The site on this ArsC family transcriptional regulator posed a mixed chemical problem. Its largely helical surface set leucines and a valine among acidic and basic side chains, so an antibody had to cover nonpolar groups while satisfying the polar ones beside them.

Target sequence: MDDNEFSYELRLIHKDNPKANEVREWMKKSGLDLKRFFNTNGKVFKELNLKVRWASLSEEELLSLLESDGMLHKRPVLVGDDFVLTGFKLAEWESKLKG

Starting antibody Fv: VH: EVQLQQSGTVLARPGASVKMSCEASGYTFTDKYMHWLKKRPGQGLEWIGTIDPEDGETSYNQRFKGKAKLTAVTSTSTAYMELSSLTNEDSAVYYCTRSSLFTPTNRSMDYWGQGTTLTVSS VL: DIQMTQTTSSLSASLGDRVTISCRASQDIRIDLTWYQQKPDGTVKLLIYYSFLLQSGVPSRFSGSGSGTDYSLTISNLEQEDVANYFCQQTRSSVITFGGGTKLEIK

All structures were computed, and the effect of each substitution was inferred from those predictions rather than measured. Numbering is sequential along each chain, not by an antibody convention, and residues without a chain label belong to the target.

In the starting model, light-chain CDR-L2 covered target Leu48, Leu57 and Leu65, while heavy-chain CDR-H3 lay against Lys43, Val44 and Leu48. This was the first working design.

## Variant 1

The interface after heavy-chain Lys32→His and light-chain Leu54→Tyr was plausibly less stable. The lysine, in CDR-H1, had formed a salt bridge with target Glu47, and the leucine's backbone had hydrogen-bonded to Arg53. Mostly neutral histidine would replace that charge poorly, but no reliable pose emerged to confirm this.

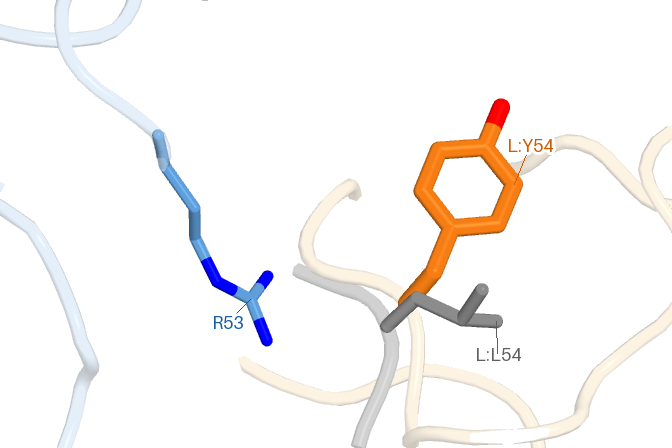
Light-chain Leu54→Tyr beside target Arg53, with the old side chain gray, the new one orange and target residues blue. Each close-up shows one of several predicted models, with close polar atoms joined by dashes; some don't hold up in repeat predictions, and the text doesn't count them.

## Variant 2

Modelling of light-chain Arg30→Ser and Asp32→Lys, both in CDR-L1, indicated greatly improved binding. Arg30 had sat near the like-charged target Lys19, and light-chain Asp32 had only grazed Ser68. Both new residues hydrogen-bonded to Ser68, and light-chain Tyr49 gained a bond to Arg53, although heavy-chain Thr103 lost its bond to Asp69. Reduced repulsion and better polar pairing probably outweighed that loss. This became the working design.

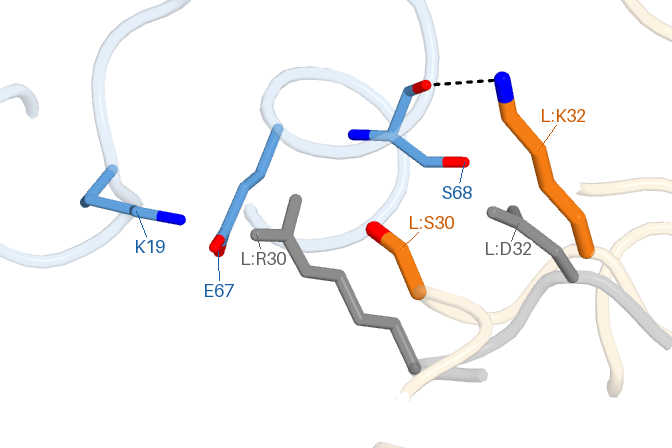
Light-chain Arg30→Ser and Asp32→Lys with target Lys19, Glu67 and Ser68.

## Variant 3

The variant with heavy-chain Phe102→Asn and light-chain Phe52→Tyr was predicted to lose much affinity. The heavy-chain ring had rested on target Lys43, Val44 and Glu47, and the light-chain ring on Leu57, Glu61 and Leu65. Both substitutions added polarity, but without a dependable pose the cause remained unresolved.

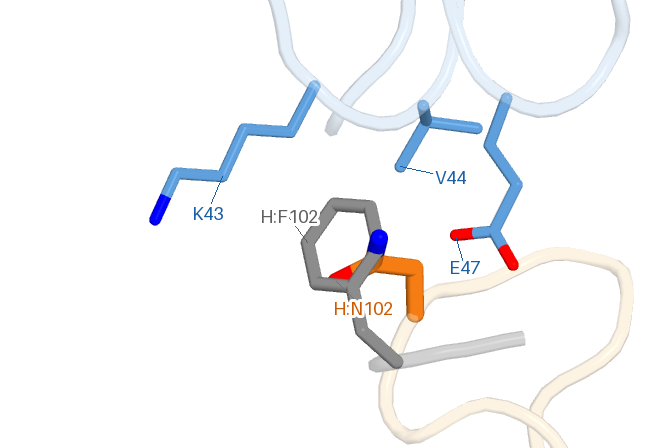
Heavy-chain Phe102→Asn, overlaid on the earlier pose, with target Lys43, Val44 and Glu47.

## Variant 4

With light-chain Tyr49→Phe and Leu53→Ala, recognition was expected to deteriorate sharply. No convincing pose was found. The first removed the framework hydroxyl that bonded to target Arg53, and the second shortened a side chain nestled against Leu48, Arg53 and Leu57. Either could have mattered.

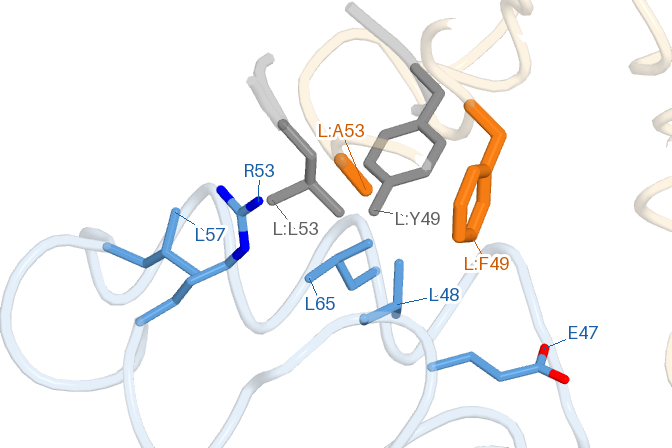
Light-chain Tyr49→Phe and Leu53→Ala with target Leu48, Arg53 and Leu57.

## Variant 5

The interface after heavy-chain Phe102→Arg and Arg107→His, both in CDR-H3, was plausibly more stable. Arginine retained the phenylalanine's backbone bond to target Glu47 and its packing on Lys43, but not on Val44 or Glu47. Heavy-chain position 107 made no consistent contact before or after, so the contacts did not explain the gain. Both substitutions joined the working design.

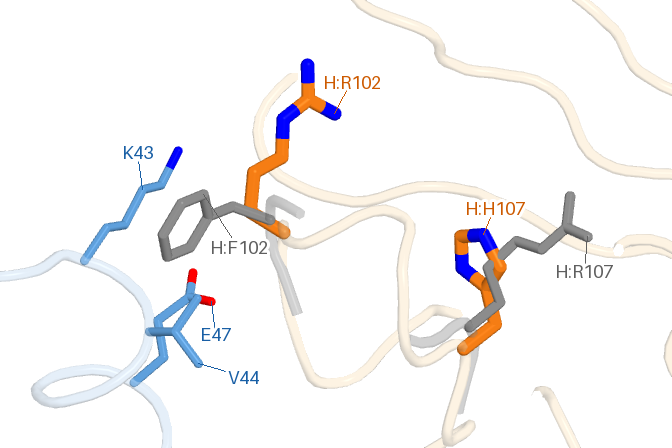
Heavy-chain Phe102→Arg and Arg107→His with target Lys43, Val44 and Glu47.

## Variant 6

Modelling of light-chain Ile31→Thr and Leu53→Asp indicated severely impaired binding, with no settled pose. The isoleucine had covered target Ser64, Leu65 and Ser68, and the leucine had touched Leu48 and Leu57. Polar groups were probably costly to bury against these leucines.

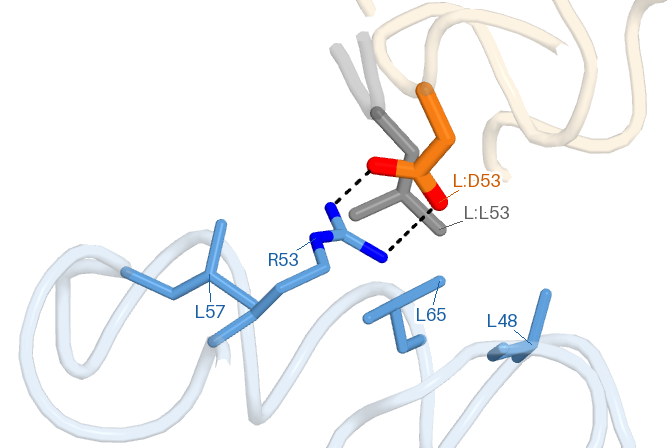
Light-chain Leu53→Asp with target Leu48, Arg53, Leu57 and Leu65.

## Variant 7

The light-chain Phe52→Trp and Leu53→Ile variant was predicted to lose much affinity. Tryptophan gave up target Leu65, while isoleucine traded Arg53 and Leu57 for Leu65. Hydrogen bonds from light-chain Ser30 and Tyr49 also disappeared. Both replacements were hydrophobic, which suggested that shape mattered too.

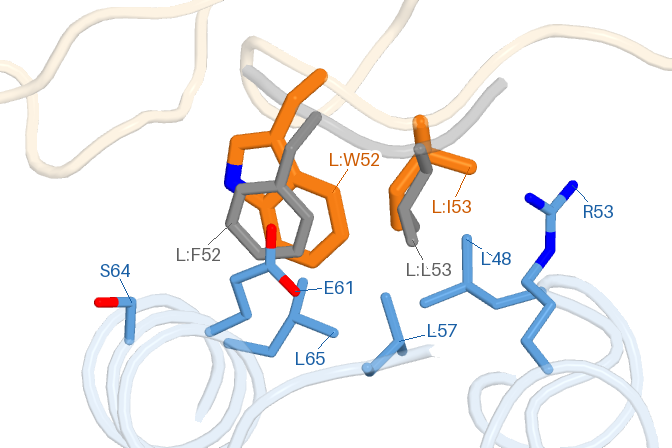
Light-chain Phe52→Trp and Leu53→Ile with target Leu48, Arg53, Leu57, Glu61 and Leu65.

## Variant 8

With light-chain Ile31→Thr and Tyr50→Lys, recognition was expected to decline steeply, and the pose was uncertain. The tyrosine had packed on target Leu48 and Leu65 while hydrogen-bonding to Asp69. Lysine could in principle pair with the aspartate but offered no ring, and threonine offered Leu65 less nonpolar surface.

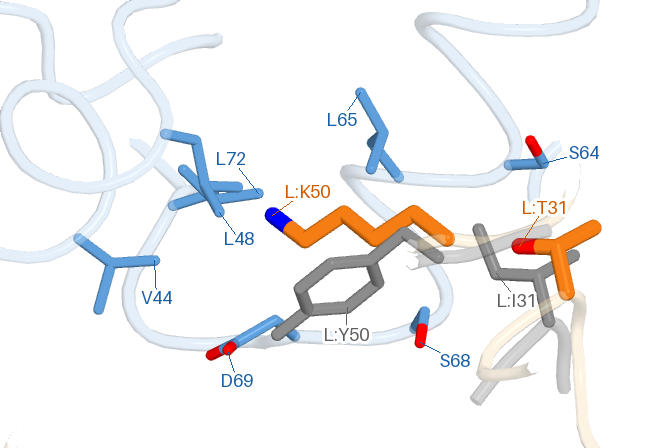
Light-chain Ile31→Thr and Tyr50→Lys, overlaid on the earlier pose, with target Leu48, Leu65, Ser68 and Asp69.

## Variant 9

The interface after the reversions heavy-chain Arg102→Phe and light-chain Lys32→Asp was plausibly far less stable. Phenylalanine kept the arginine's contacts, and aspartate bonded to target Ser68 in place of the lysine's bond to that residue's backbone. Heavy-chain Lys32 regained its Glu47 salt bridge, but hydrogen bonds from heavy-chain Thr105 and light-chain Ser30 and Tyr49 vanished. Since phenylalanine had been accommodated in variant 2, an acid near target Glu67 and Asp69 was the likelier cause.

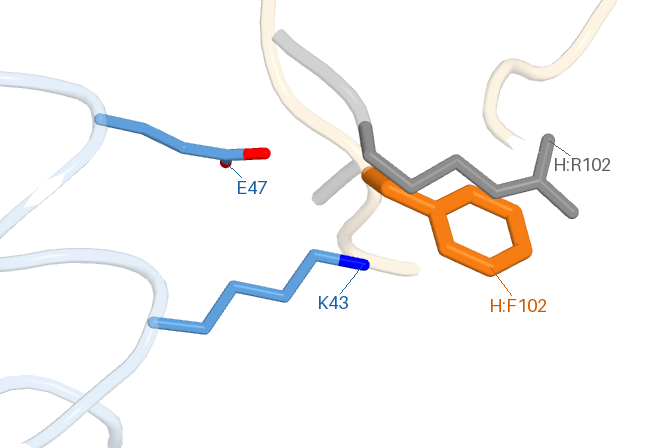
Heavy-chain Arg102→Phe with target Lys43 and Glu47.

## Variant 10

Modelling of heavy-chain Thr103→Asp and light-chain Phe52→Ile indicated strongly impaired binding. The threonine had only brushed the target, whereas aspartate packed on Val44 and brought its negative charge near Asp69. Isoleucine no longer reached Leu57, and hydrogen bonds to Ser68 and Asp69 were lost. Repulsion and reduced coverage may both have contributed.

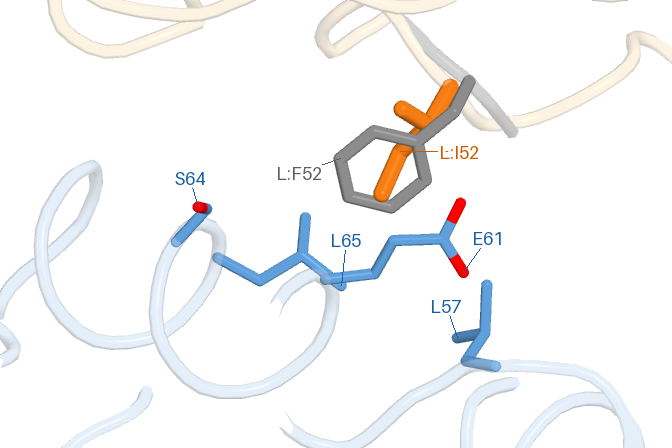
Light-chain Phe52→Ile with target Leu57, Glu61 and Leu65.

## Variant 11

The light-chain Tyr50→Glu and Phe52→Asn variant was predicted to lose much affinity and could not be placed reliably. It removed both rings from target Leu65, and the glutamate would probably have been repelled by Asp69, the tyrosine's former partner.

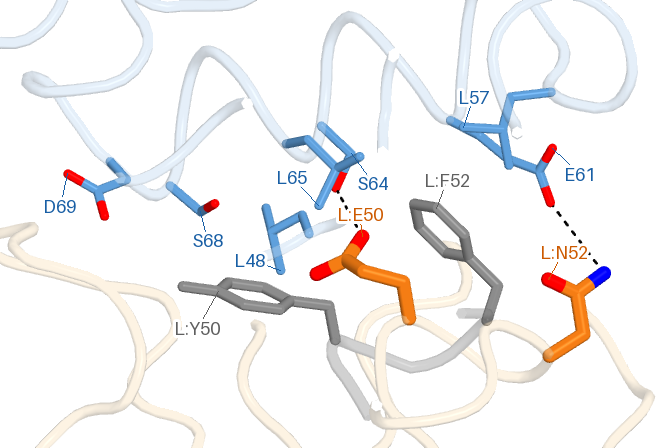
Light-chain Tyr50→Glu and Phe52→Asn with target Leu48, Leu57, Leu65 and Asp69.

## Variant 12

With heavy-chain Arg102→Gly and Thr103→Val, recognition was expected to continue about unaltered. Glycine preserved the backbone bond to target Glu47 but left Lys43. Valine, replacing a marginal contact, packed on Lys43 and Met71 and may have compensated. The working design was retained.

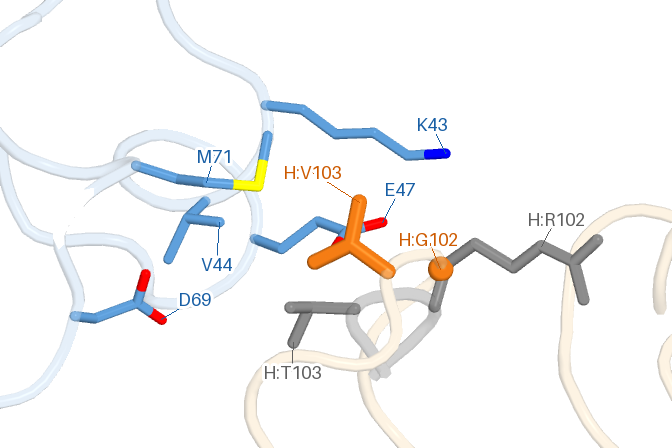
Heavy-chain Arg102→Gly and Thr103→Val with target Lys43, Glu47 and Met71.

## Variant 13

The interface after heavy-chain Arg102→His and light-chain Phe52→His was plausibly much less stable. The heavy-chain histidine touched target Lys43 but lacked the backbone bond to Glu47. The smaller, more polar light-chain ring kept Glu61 and Leu65 but missed Leu57. Either loss could have been responsible.

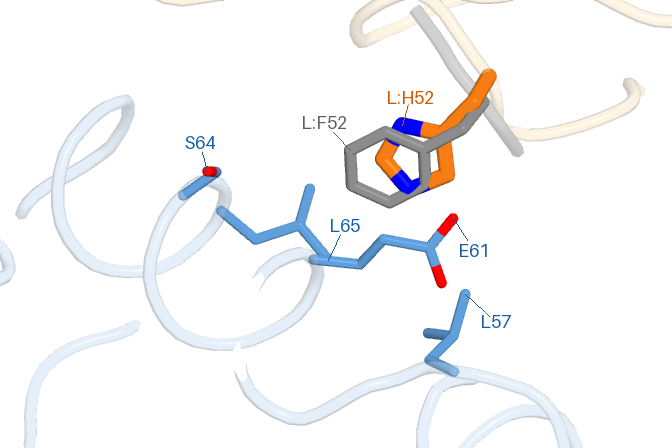
Light-chain Phe52→His with target Leu57, Glu61 and Leu65.

## Variant 14

Modelling of light-chain Phe52→Trp and Leu54→Val indicated greatly impaired binding. Both positions kept their partners, including the backbone bond to target Arg53, and the heavy-chain Lys32 salt bridge returned. However, light-chain Ile31 left Leu65, and light-chain Ser30 and Tyr49 lost their hydrogen bonds, as in variant 7. The larger ring may have displaced neighboring contacts in both cases.

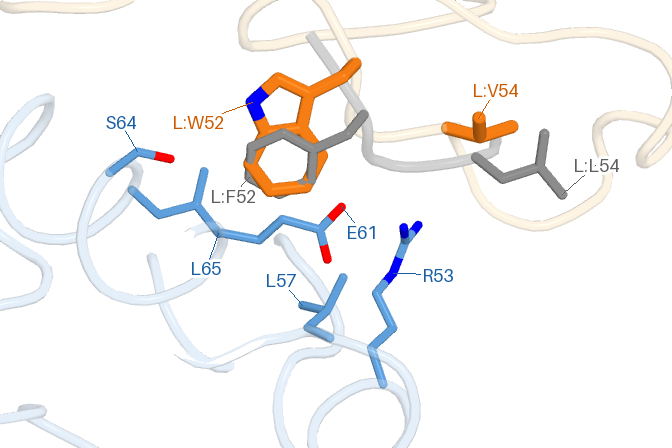
Light-chain Phe52→Trp and Leu54→Val with target Arg53, Leu57, Glu61 and Leu65.

## Variant 15

The variant with heavy-chain Leu101→Phe and light-chain Tyr49→Gln was predicted to lose affinity. Phenylalanine packed on target Glu47 and Leu48 as leucine had, but neighboring heavy-chain Arg102 lost its backbone bond. Glutamine scarcely reached Leu48 and made no bond to Arg53, suggesting that it could fill neither of the tyrosine's roles.

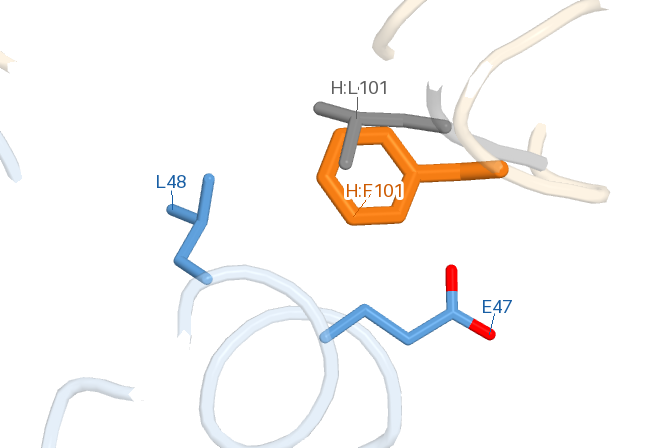
Heavy-chain Leu101→Phe with target Glu47 and Leu48.

## Variant 16

With heavy-chain Thr103→Ile and light-chain Leu53→Glu, recognition was expected to deteriorate sharply. No trustworthy pose was obtained. The threonine had contributed little contact, so the likelier problem was a carboxylate against target Leu48 and Leu57, despite the nearby positive charge of Arg53.

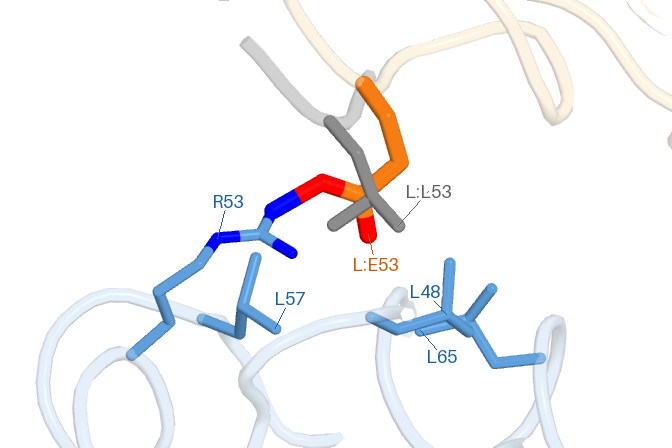
Light-chain Leu53→Glu with target Leu48, Arg53 and Leu57.

## Variant 17

The interface after light-chain Ile31→Thr and Leu53→Ala was plausibly far less stable, and its pose was undefined. Both substitutions withdrew nonpolar surface, from target Leu65 and from Leu48 and Leu57 respectively. Lost packing could thus account for the result without any added charge.

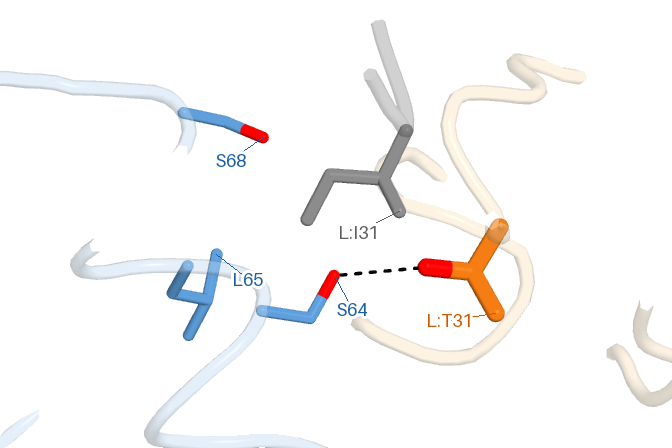
Light-chain Ile31→Thr with target Ser64, Leu65 and Ser68.

## Variant 18

Modelling of light-chain Ser30→Lys and Phe52→Lys indicated severely impaired binding. The first lysine formed a salt bridge with target Glu67 but restored a positive charge near Lys19, and both CDR-L1 bonds to Ser68 disappeared. The second touched only Glu61, abandoning Leu57 and Leu65. One new ion pair apparently could not offset these losses.

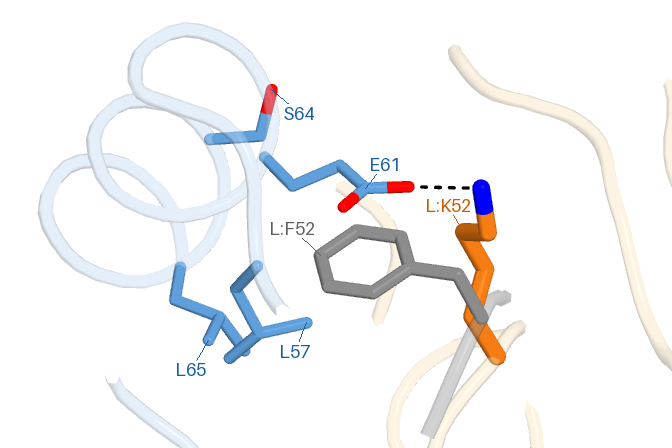
Light-chain Phe52→Lys with target Leu57, Glu61 and Leu65.

## Final design and site preferences

Variant 5 was the best overall, carrying light-chain Arg30→Ser and Asp32→Lys with heavy-chain Phe102→Arg and Arg107→His. It was predicted to bind far better than the starting antibody, with moderate confidence in the modelled interface.

Final sequence: VH: EVQLQQSGTVLARPGASVKMSCEASGYTFTDKYMHWLKKRPGQGLEWIGTIDPEDGETSYNQRFKGKAKLTAVTSTSTAYMELSSLTNEDSAVYYCTRSSLRTPTNHSMDYWGQGTTLTVSS VL: DIQMTQTTSSLSASLGDRVTISCRASQDISIKLTWYQQKPDGTVKLLIYYSFLLQSGVPSRFSGSGSGTDYSLTISNLEQEDVANYFCQQTRSSVITFGGGTKLEIK

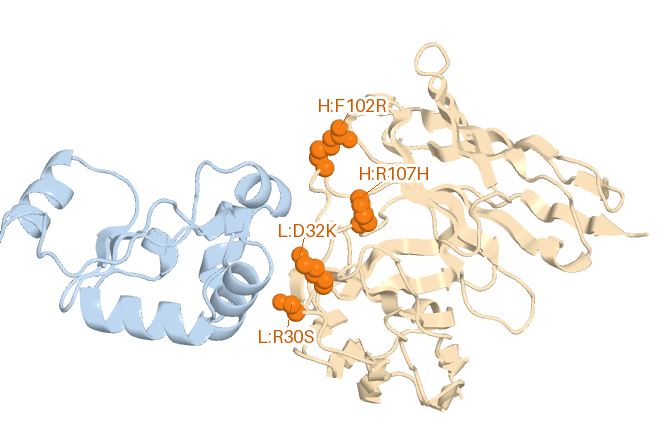
The final complex, with the target pale blue, the binder pale orange and side chains differing from the start as orange spheres.

Because substitutions were paired, individual preferences remained inferences. The predictions favored a closely fitted hydrophobic cover for target Leu48, Leu57 and Leu65, supplied by light-chain Ile31, Phe52 and Leu53 with heavy-chain Leu101. Light-chain Tyr49 and Tyr50 suited the edges, combining ring packing with hydrogen bonds to Arg53 and Asp69.

Around this core, the predictions favored a small neutral residue at light-chain position 30 and lysine at light-chain position 32, both bonding to target Ser68. Backbone bonds from light-chain Leu54 to Arg53 and heavy-chain Arg102 to Glu47, and a bond from heavy-chain Thr105 to Asp69, completed the interface. Heavy-chain positions 102 and 103 allowed some latitude. The predictions disfavored positive charge near target Lys19, acids near Asp69, and smaller, polar or reshaped side chains over the leucines, even chemically conservative ones.